Recognition of a VbhA family antitoxin by a helical minibinder

A tryptophan projects from a helix of the target, an antitoxin VbhA family protein from Janthinobacterium, presenting its broad indole ring amid aliphatic and acidic side chains. The binder is a helical protein of 89 residues. Every complex described here is a computed model, and every binding outcome is a prediction drawn from such models rather than a measurement.

Target sequence: MPDIQPPATTDIVSLDAARQRRHYIDLANAHPAWLEIKASWALEGIELVDDNAVDAGRMIAGDITYAQLINELRIKHSRQTLSDSVAL

Starting binder sequence: VSERARLFLQEAQLFANLFQEFIDYLEEADSSFRSDPTYRRAIRAFRRYQRNVSAFAKANGPNAERLAAKVRKQQPKVRKLFARLAARL

Co-folded model of the target and the binder:
């Protein structure tokens, strides 16, 4: 099969993103703090998903701080939530 | 401060991040949550939890242990409030 082209930027980013995502999930699932949280939410019948583990892994790896992640999540939603509007 | 306390601080911070994500999930699933009194109470409890986690992160010695105990008590209460709201979906 011919080498069709140098990898498109999308292809390189997609592969790198997939490896990075898996790395963070593995980090979180090996961490006792994250396992405790998963167990406690499971008691309430709530199953945490891989997207939650990715964010946990980023913090565990030290690639983002707690404060940065909270701010990132607020920006991601772009809407004023009740948590942002509730003073006191 | 003990290594156990530092591990629990990390857990408490991860819990807070997760909570912020769940706020979005609830409002996307049913926008009427924004005006729901139980939801508003849960948000207020969460904000108080965040303030205590921030204080715990800065604390030393016996004050850190006291704040850790307070955060540990708050965590299941906040979780249960949101679990009840999520069950209404």
């Amino acid at each position: 099969m011919p080498d069709i082209q140098p990898p498109a930027t999308t292809d390189i980013v997609s592969l790198d993103a997939a490896r990075q995502r898996r790395h963070y999930i593995d980090l979180a699932n090996a961490h006792p703090a994250w396992l405790e949280i998963k167990a406690s939410w499971a008691l309430e019948g709530i199953e945490l998903v891989d997207d939650n583990a990715v964010d946990a892994g980023r913090m565990i790896a030290g690639d983002i701080t707690y404060a940065q992640l909270i701010n990132e999540l607020r920006i991601k939603h772009s809407r004023q939530t009740l948590s942002d509007s509730v003073a006191l | 401060v003990s290594e156990r306390a530092r591990l629990f601080l990390q857990e408490a911070q991860l819990f807070a991040n997760l909570f912020q994500e769940f706020i979005d999930y609830l409002e996307e699933a049913d926008s009427s949550f924004r005006s729901d009194p139980t939801y508003r109470r849960a948000i207020r409890a969460f904000r108080r939890y965040q303030r205590n986690v921030s204080a715990f992160a800065k604390a030393n010695g016996p004050n850190a242990e006291r704040l850790a105990a307070k955060v540990r008590k708050q965590q299941p209460k906040v979780r249960k409030l949101f679990a009840r709201l999520a069950a209404r979906l």

At the start, this tryptophan, target Trp41, meets Phe15, Phe19 and Phe22 of binder helix 1 and Arg79 of binder helix 4. Helix 1 stretches from target His31 to His77, while helix 4 lies against target Ser40 and Glu44. Each design is made from the incumbent, the best design so far, and compared with it.

Design 1. With binder leucine 18 to valine, in helix 1, predicted binding trails that of the incumbent. The leucine rests against target Leu48 and Asn52, whereas the variant cannot be placed reliably on the target. Valine is shorter and less suited to a helix, and either property may be responsible. Leu18 stays.

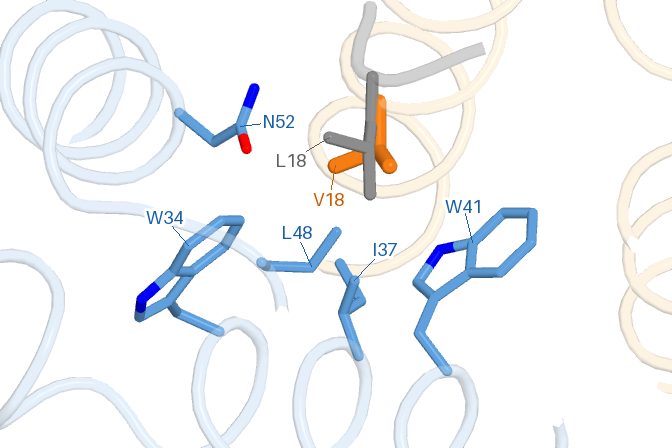
Binder leucine 18 to valine, with the old side chain gray, the new one orange, and target residues including Trp34, Leu48 and Asn52 blue. Throughout, dashed lines are the polar contacts of just the one model drawn; some don't hold up in repeat predictions, and the text doesn't count them.

Design 2. With binder aspartate 24 to glycine, predicted binding comes out far stronger than for the incumbent. The aspartate, late in helix 1, hydrogen-bonds to target His77, which glycine only grazes. Binder Glu21 trades a hydrogen bond to target Asn52 for a salt bridge to Lys76, binder Gln50 gains a hydrogen bond to target Tyr66, and binder Asn17 leaves target Ile70. Removing the side chain may let the helix settle more favorably. Gly24 is carried forward.

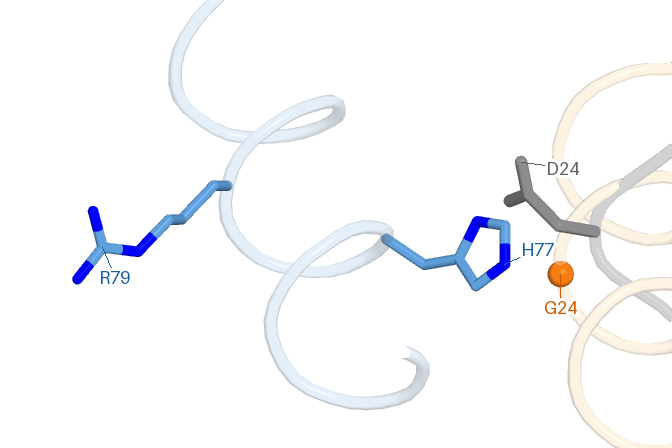
Binder aspartate 24 to glycine, with the target's His77 and Arg79.

Design 3. Relative to the incumbent, binder glutamate 11 to leucine is predicted to make a far poorer binder. The glutamate, in helix 1, lies against target Ala33, Glu36 and Ile37; with leucine, no dependable arrangement emerges. A branched, wholly nonpolar side chain may fit this partly polar patch badly. Glu11 stays.

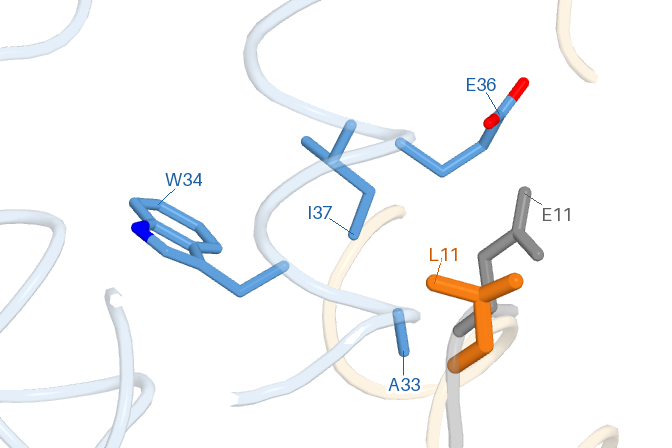
Binder glutamate 11 to leucine, overlaid on the earlier pose, with target Ala33, Glu36 and Ile37.

Design 4. Should binder leucine 14 be changed to phenylalanine, recognition of the target is expected to improve. From helix 1, leucine touches target Ile37, Ala56 and Met59. The ring gives up Ile37, keeps the others and adds Ala33, Trp34 and Ile60, suggesting that it fills this hydrophobic hollow more completely. Target Trp41 meanwhile exchanges binder Leu18 and Phe19 for Phe82, and binder Gln50 loses its bond to target Tyr66. Phe14 is carried forward.

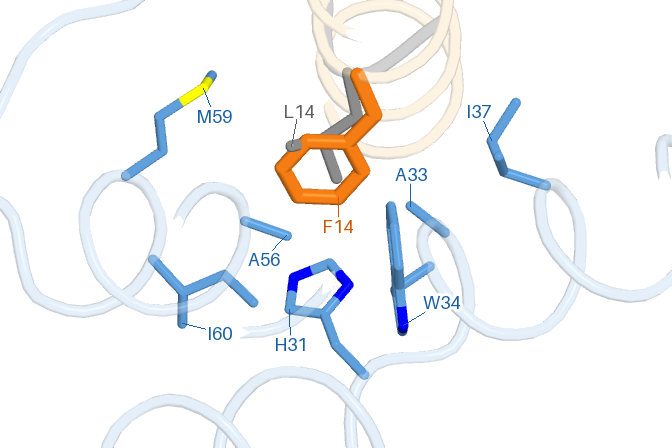
Binder leucine 14 to phenylalanine, with target Ala33, Trp34, Ala56, Met59 and Ile60.

Design 5. Predicted binding by the variant with binder glutamine 20 to glutamate resembles that of the incumbent. Both side chains reach from helix 1 to target Ile70, Leu73 and Arg74, and glutamate adds a salt bridge to Arg74, while binder Gln10 slips off target His31. The cost of stripping water from the charges may offset their attraction. Gln20 stays.

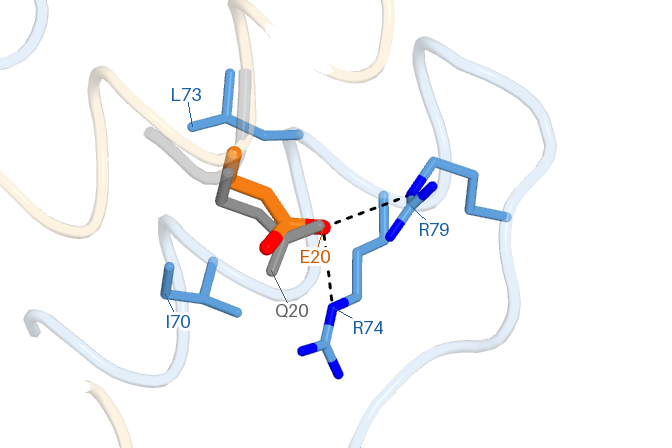
Binder glutamine 20 to glutamate, with target Ile70, Leu73 and Arg74.

Design 6. With binder leucine 7 to arginine, glutamine 10 to glutamate, glutamate 21 to asparagine and lysine 80 to glutamate, computed binding comes out far weaker than for the incumbent. The binder shifts on the target. Its positions 7 and 10, formerly beside target His31 and Ala33, make no lasting contact, nor does position 80, which brushed target Glu44. Binder Asn21 lacks the charge that paired with target Lys76 and also leaves Leu73. No single substitution can be blamed, and none is kept.

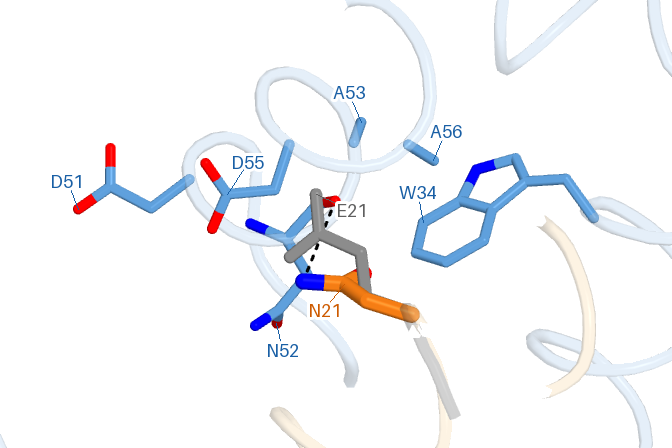
Binder glutamate 21 to asparagine, with the old binder overlaid on the new pose, near target Trp34, Asn52, Asp55 and Ala56.

Design 7. Relative to the incumbent, binder alanine 83 to arginine gives a poorer predicted binder. Alanine, in helix 4, sits against target Glu44. Arginine preserves that contact and adds a salt bridge, and binder Leu18 and Phe22 gain packing on target Trp41 and Ile46, respectively. These gains do not explain the decline. Ala83 stays.

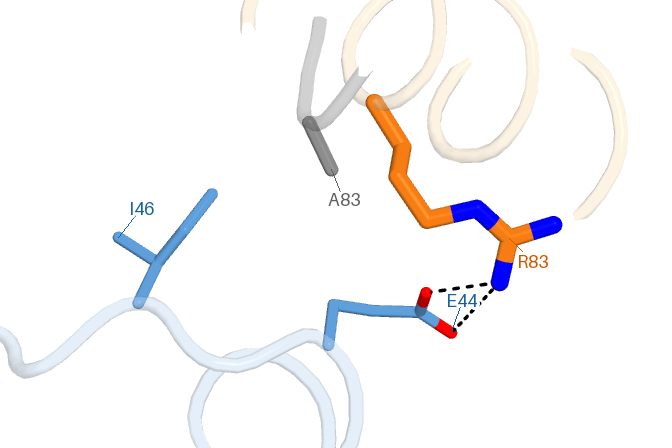
Binder alanine 83 to arginine, with target Glu44 and Ile46.

Design 8. Should the binder take leucine 7 to tryptophan, glutamine 10 to phenylalanine, asparagine 17 to isoleucine and arginine 79 to serine, recognition is predicted to deteriorate. Helix 1 gains nonpolar contact: Trp7 meets target His31 and Pro32, Phe10 enters the hollow around target Ala56, and Ile17 extends to target Ile70 and Leu73. However, binder Ser79 lacks the arginine's hydrogen bond to the backbone of target Ser40, and binder Glu11 leaves target Ala33 and Glu36. The losses may outweigh the gains, but the effects cannot be separated. The incumbent stands.

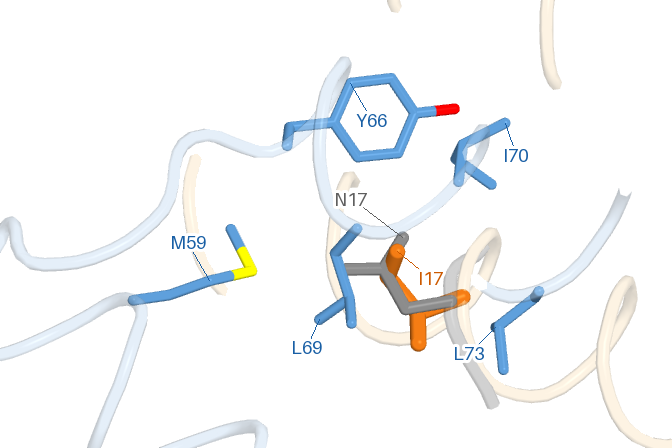
Binder asparagine 17 to isoleucine, with target Tyr66, Leu69, Ile70 and Leu73.

Design 9. Modelled binding by the variant with binder glutamate 11 to arginine trails that of the incumbent. Glutamate sits near the like charge of target Glu36; arginine forms a salt bridge with it and keeps contact with Ile37, but loses Ala33. Elsewhere, binder Arg47 approaches the like charge of target Arg74. Fit may matter more here than charge pairing. Glu11 stays.

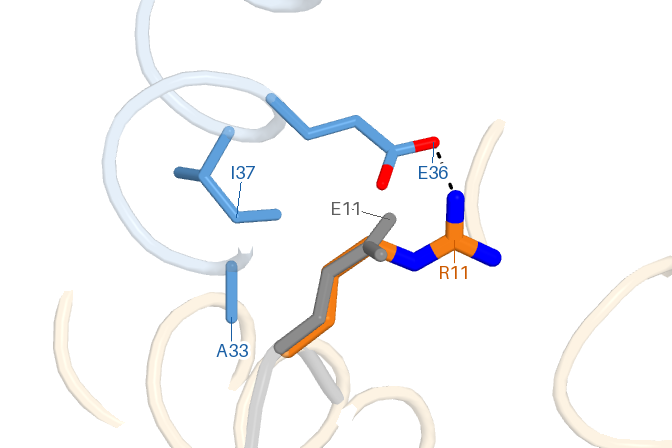
Binder glutamate 11 to arginine, with target Ala33, Glu36 and Ile37.

Design 10. With binder leucine 18 to isoleucine, glutamate 28 to glutamine, glutamine 75 to phenylalanine and arginine 79 to alanine, predicted binding comes out far weaker than for the incumbent. The variant has no trustworthy placement. Previously, binder Leu18 nestled against target Trp34, Leu48 and Asn52, and binder Arg79 spanned target Ser40, Trp41 and Glu44, while the other positions made sparser contact. Disturbing the leucine and arginine is a plausible cause, though neither is isolated. Nothing is kept.

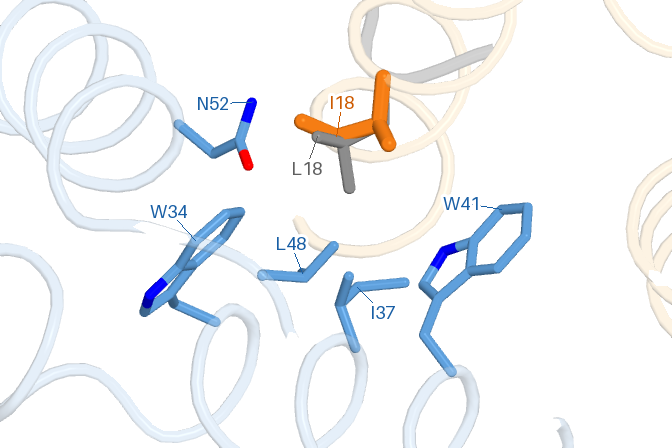
Binder leucine 18 to isoleucine, overlaid on the earlier pose, with target Trp34, Leu48 and Asn52.

Design 11. Relative to the incumbent, binder phenylalanine 22 to leucine, glutamate 28 to proline, lysine 80 to isoleucine and alanine 83 to leucine make a far poorer predicted binder. Its position on the target is uncertain. The substitutions remove a ring that lay against target Trp41 and Leu48, put nonpolar bulk near target Glu44, and introduce a proline that could distort the end of helix 1. Any of these may contribute, and the incumbent stands.

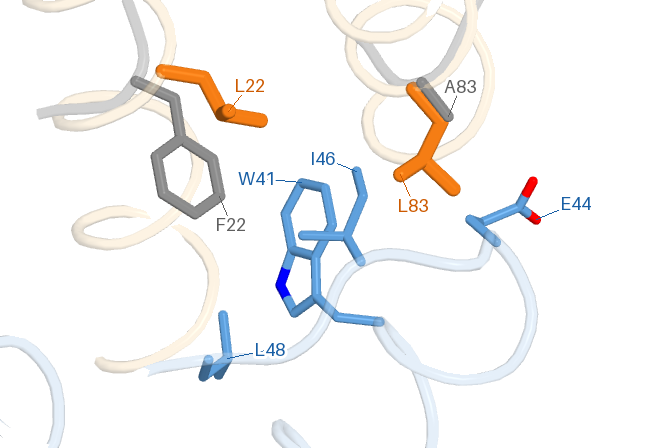
Binder phenylalanine 22 to leucine and alanine 83 to leucine, overlaid on the earlier pose, with target Trp41, Glu44, Ile46 and Leu48.

Design 12. Should binder glutamine 10 be changed to histidine, recognition is expected to deteriorate. Glutamine, early in helix 1, touches target His31 and Ala33. Histidine packs against His31 and hydrogen-bonds to it but loses Ala33. This modest exchange does not clearly account for the result. Gln10 stays.

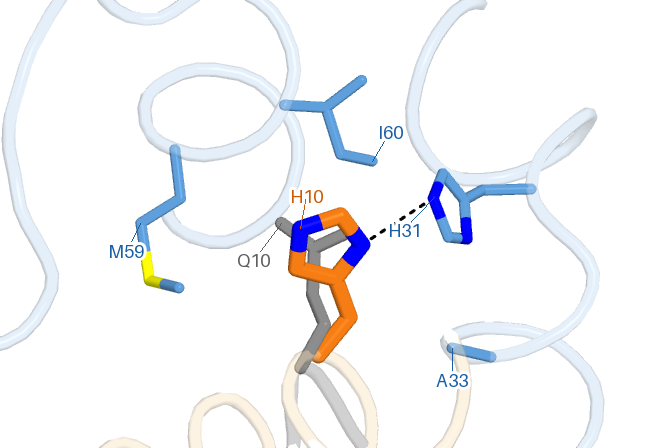
Binder glutamine 10 to histidine, with target His31 and Ala33.

Design 13. Predicted binding by the variant with binder arginine 79 to phenylalanine falls far behind that of the incumbent. The ring still covers target Ser40, Trp41 and Glu44 but cannot donate a hydrogen bond to the Ser40 backbone. Nearby packing rearranges: binder Leu18 and Phe19 replace Phe22 on target Trp41, and binder Phe82 leaves target Ile46. The arginine's bond probably helps hold this region in register. Arg79 stays.

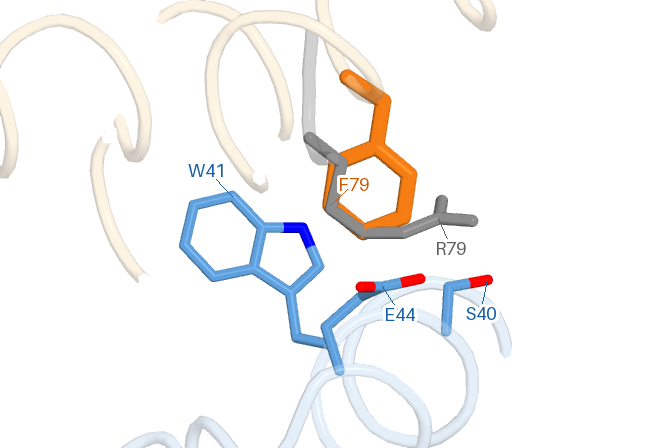
Binder arginine 79 to phenylalanine, with target Ser40, Trp41 and Glu44.

Design 14. With binder glutamine 10 to glutamate, asparagine 17 to valine, glutamate 28 to aspartate and alanine 86 to lysine, computed binding comes out stronger than for the incumbent. Binder Val17 keeps the asparagine's contacts with target Tyr66 and Leu69 and adds Met59 and Ile70, a sensible match of nonpolar surfaces. Binder Glu10 hydrogen-bonds to target His31, and binder Lys86 reaches from helix 4 to target Ile46. Binder Asp28 only skims target Gln80, and binder Glu21 loses its salt bridge to target Lys76. The credit belongs to the set, and all four are carried forward.

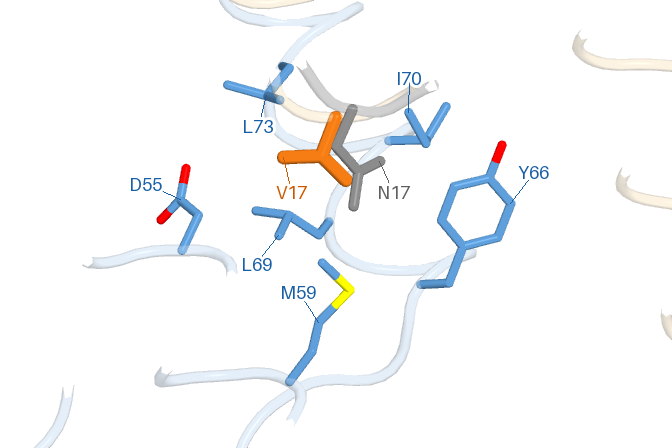
Binder asparagine 17 to valine, with target Met59, Tyr66, Leu69 and Ile70.

Design 15. Relative to the incumbent, binder phenylalanine 14 to glutamine, phenylalanine 19 to tyrosine, glutamine 20 to leucine and glutamate 21 to aspartate are predicted to make a far poorer binder. Binder Gln14 touches target Ile37 and Met59 but abandons Ala33, Trp34, Ala56 and Ile60. Binder Tyr19 leans on target Trp41, binder Leu20 adds target Ile70, and binder Asp21 bonds to target Asn52 and Lys76. A polar amide in the hydrophobic hollow may outweigh these gains, although it is not tested alone. Nothing is kept.

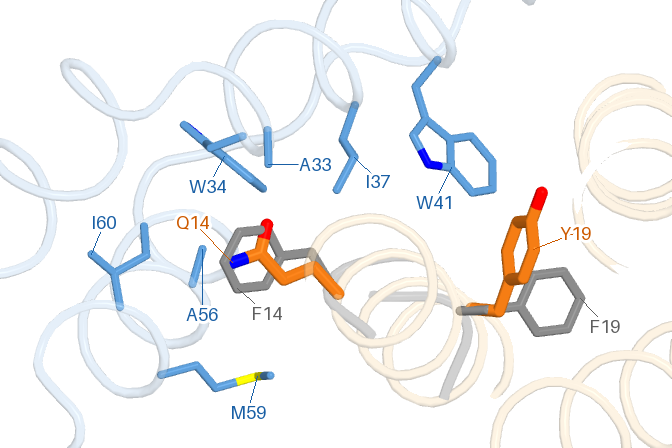
Binder phenylalanine 14 to glutamine and phenylalanine 19 to tyrosine, with target Trp34, Ile37, Trp41 and Met59.

Design 16. Should binder glutamate 11 to arginine be made in the present incumbent, recognition is predicted to deteriorate. As in design 9, a salt bridge to target Glu36 appears and contact with Ala33 disappears. This time binder Arg79 also loses its hydrogen bonds to target Ser40, suggesting that the substitution unsettles distant parts of the interface. Glu11 stays.

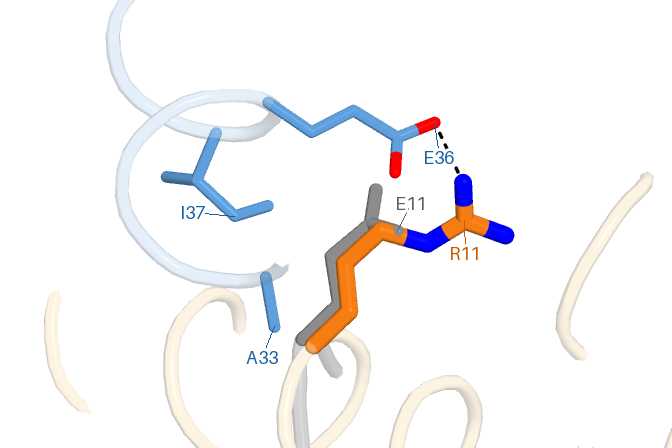
Binder glutamate 11 to arginine, beside target Ala33, Glu36 and Ile37.

Design 17. Predicted binding by the variant with binder valine 17 to phenylalanine resembles that of the incumbent. The ring keeps target Met59 and Leu69 but trades Tyr66 and Ile70 for Trp34, Asp55, Ala56 and Leu73. Binder Glu21 moves away from target Asp55 and bonds to Lys76 and His77. One packing arrangement appears to replace another of similar worth. Val17 stays.

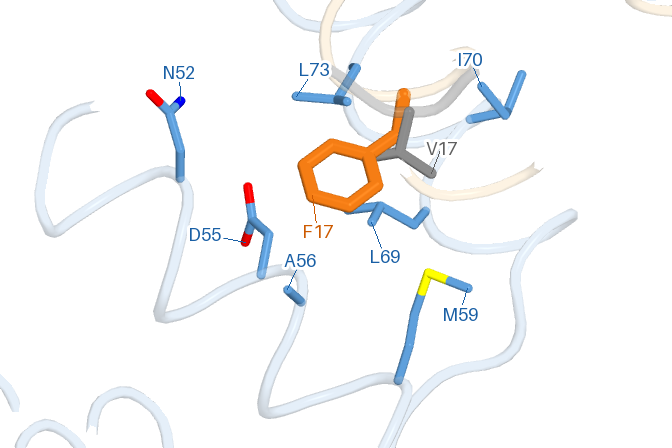
Binder valine 17 to phenylalanine, with target Asp55, Ala56, Met59, Leu69 and Leu73.

The best overall is design 14, which has a confidently modelled interface and is predicted to bind far better than the starting binder. It carries glutamine 10 to glutamate, leucine 14 to phenylalanine, asparagine 17 to valine, aspartate 24 to glycine, glutamate 28 to aspartate and alanine 86 to lysine.

Final binder sequence: VSERARLFLEEAQFFAVLFQEFIGYLEDADSSFRSDPTYRRAIRAFRRYQRNVSAFAKANGPNAERLAAKVRKQQPKVRKLFARLKARL

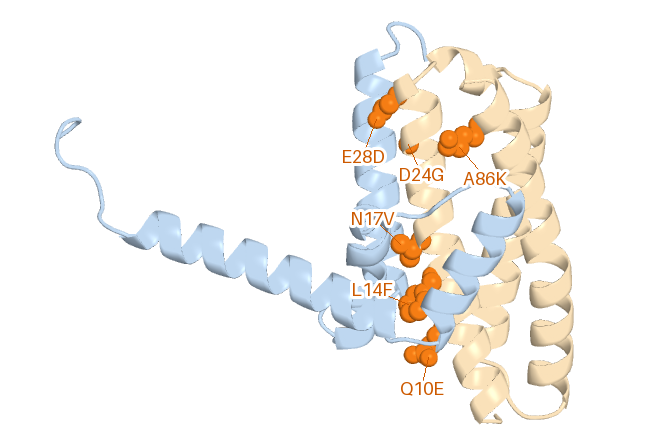
The final complex, with the target pale blue, the binder pale orange, and side chains that differ from the start as orange spheres.

The predictions favor a binder with a hydrophobic face on helix 1: phenylalanine at 14 for the hollow around target Trp34 and Met59, leucine at 18 against target Leu48, and valine or phenylalanine at 17. Binder Phe15, Phe22 and Phe82 surround target Trp41, although none is tested alone. On helix 4, they favor arginine at 79, bonded to target Ser40, and alanine over arginine at 83. Glycine is strongly preferred to aspartate at binder position 24, and glutamate is preferred to leucine or arginine at 11. Binder Glu10, Val17, Asp28 and Lys86 earn their gain only as a group.

The predictions disfavor shortening binder Leu18 to valine, replacing binder Arg79, and probably placing a polar group at 14. They also give little reason to chase salt bridges, since those introduced at binder positions 11, 20 and 83 leave computed binding unchanged or weaker.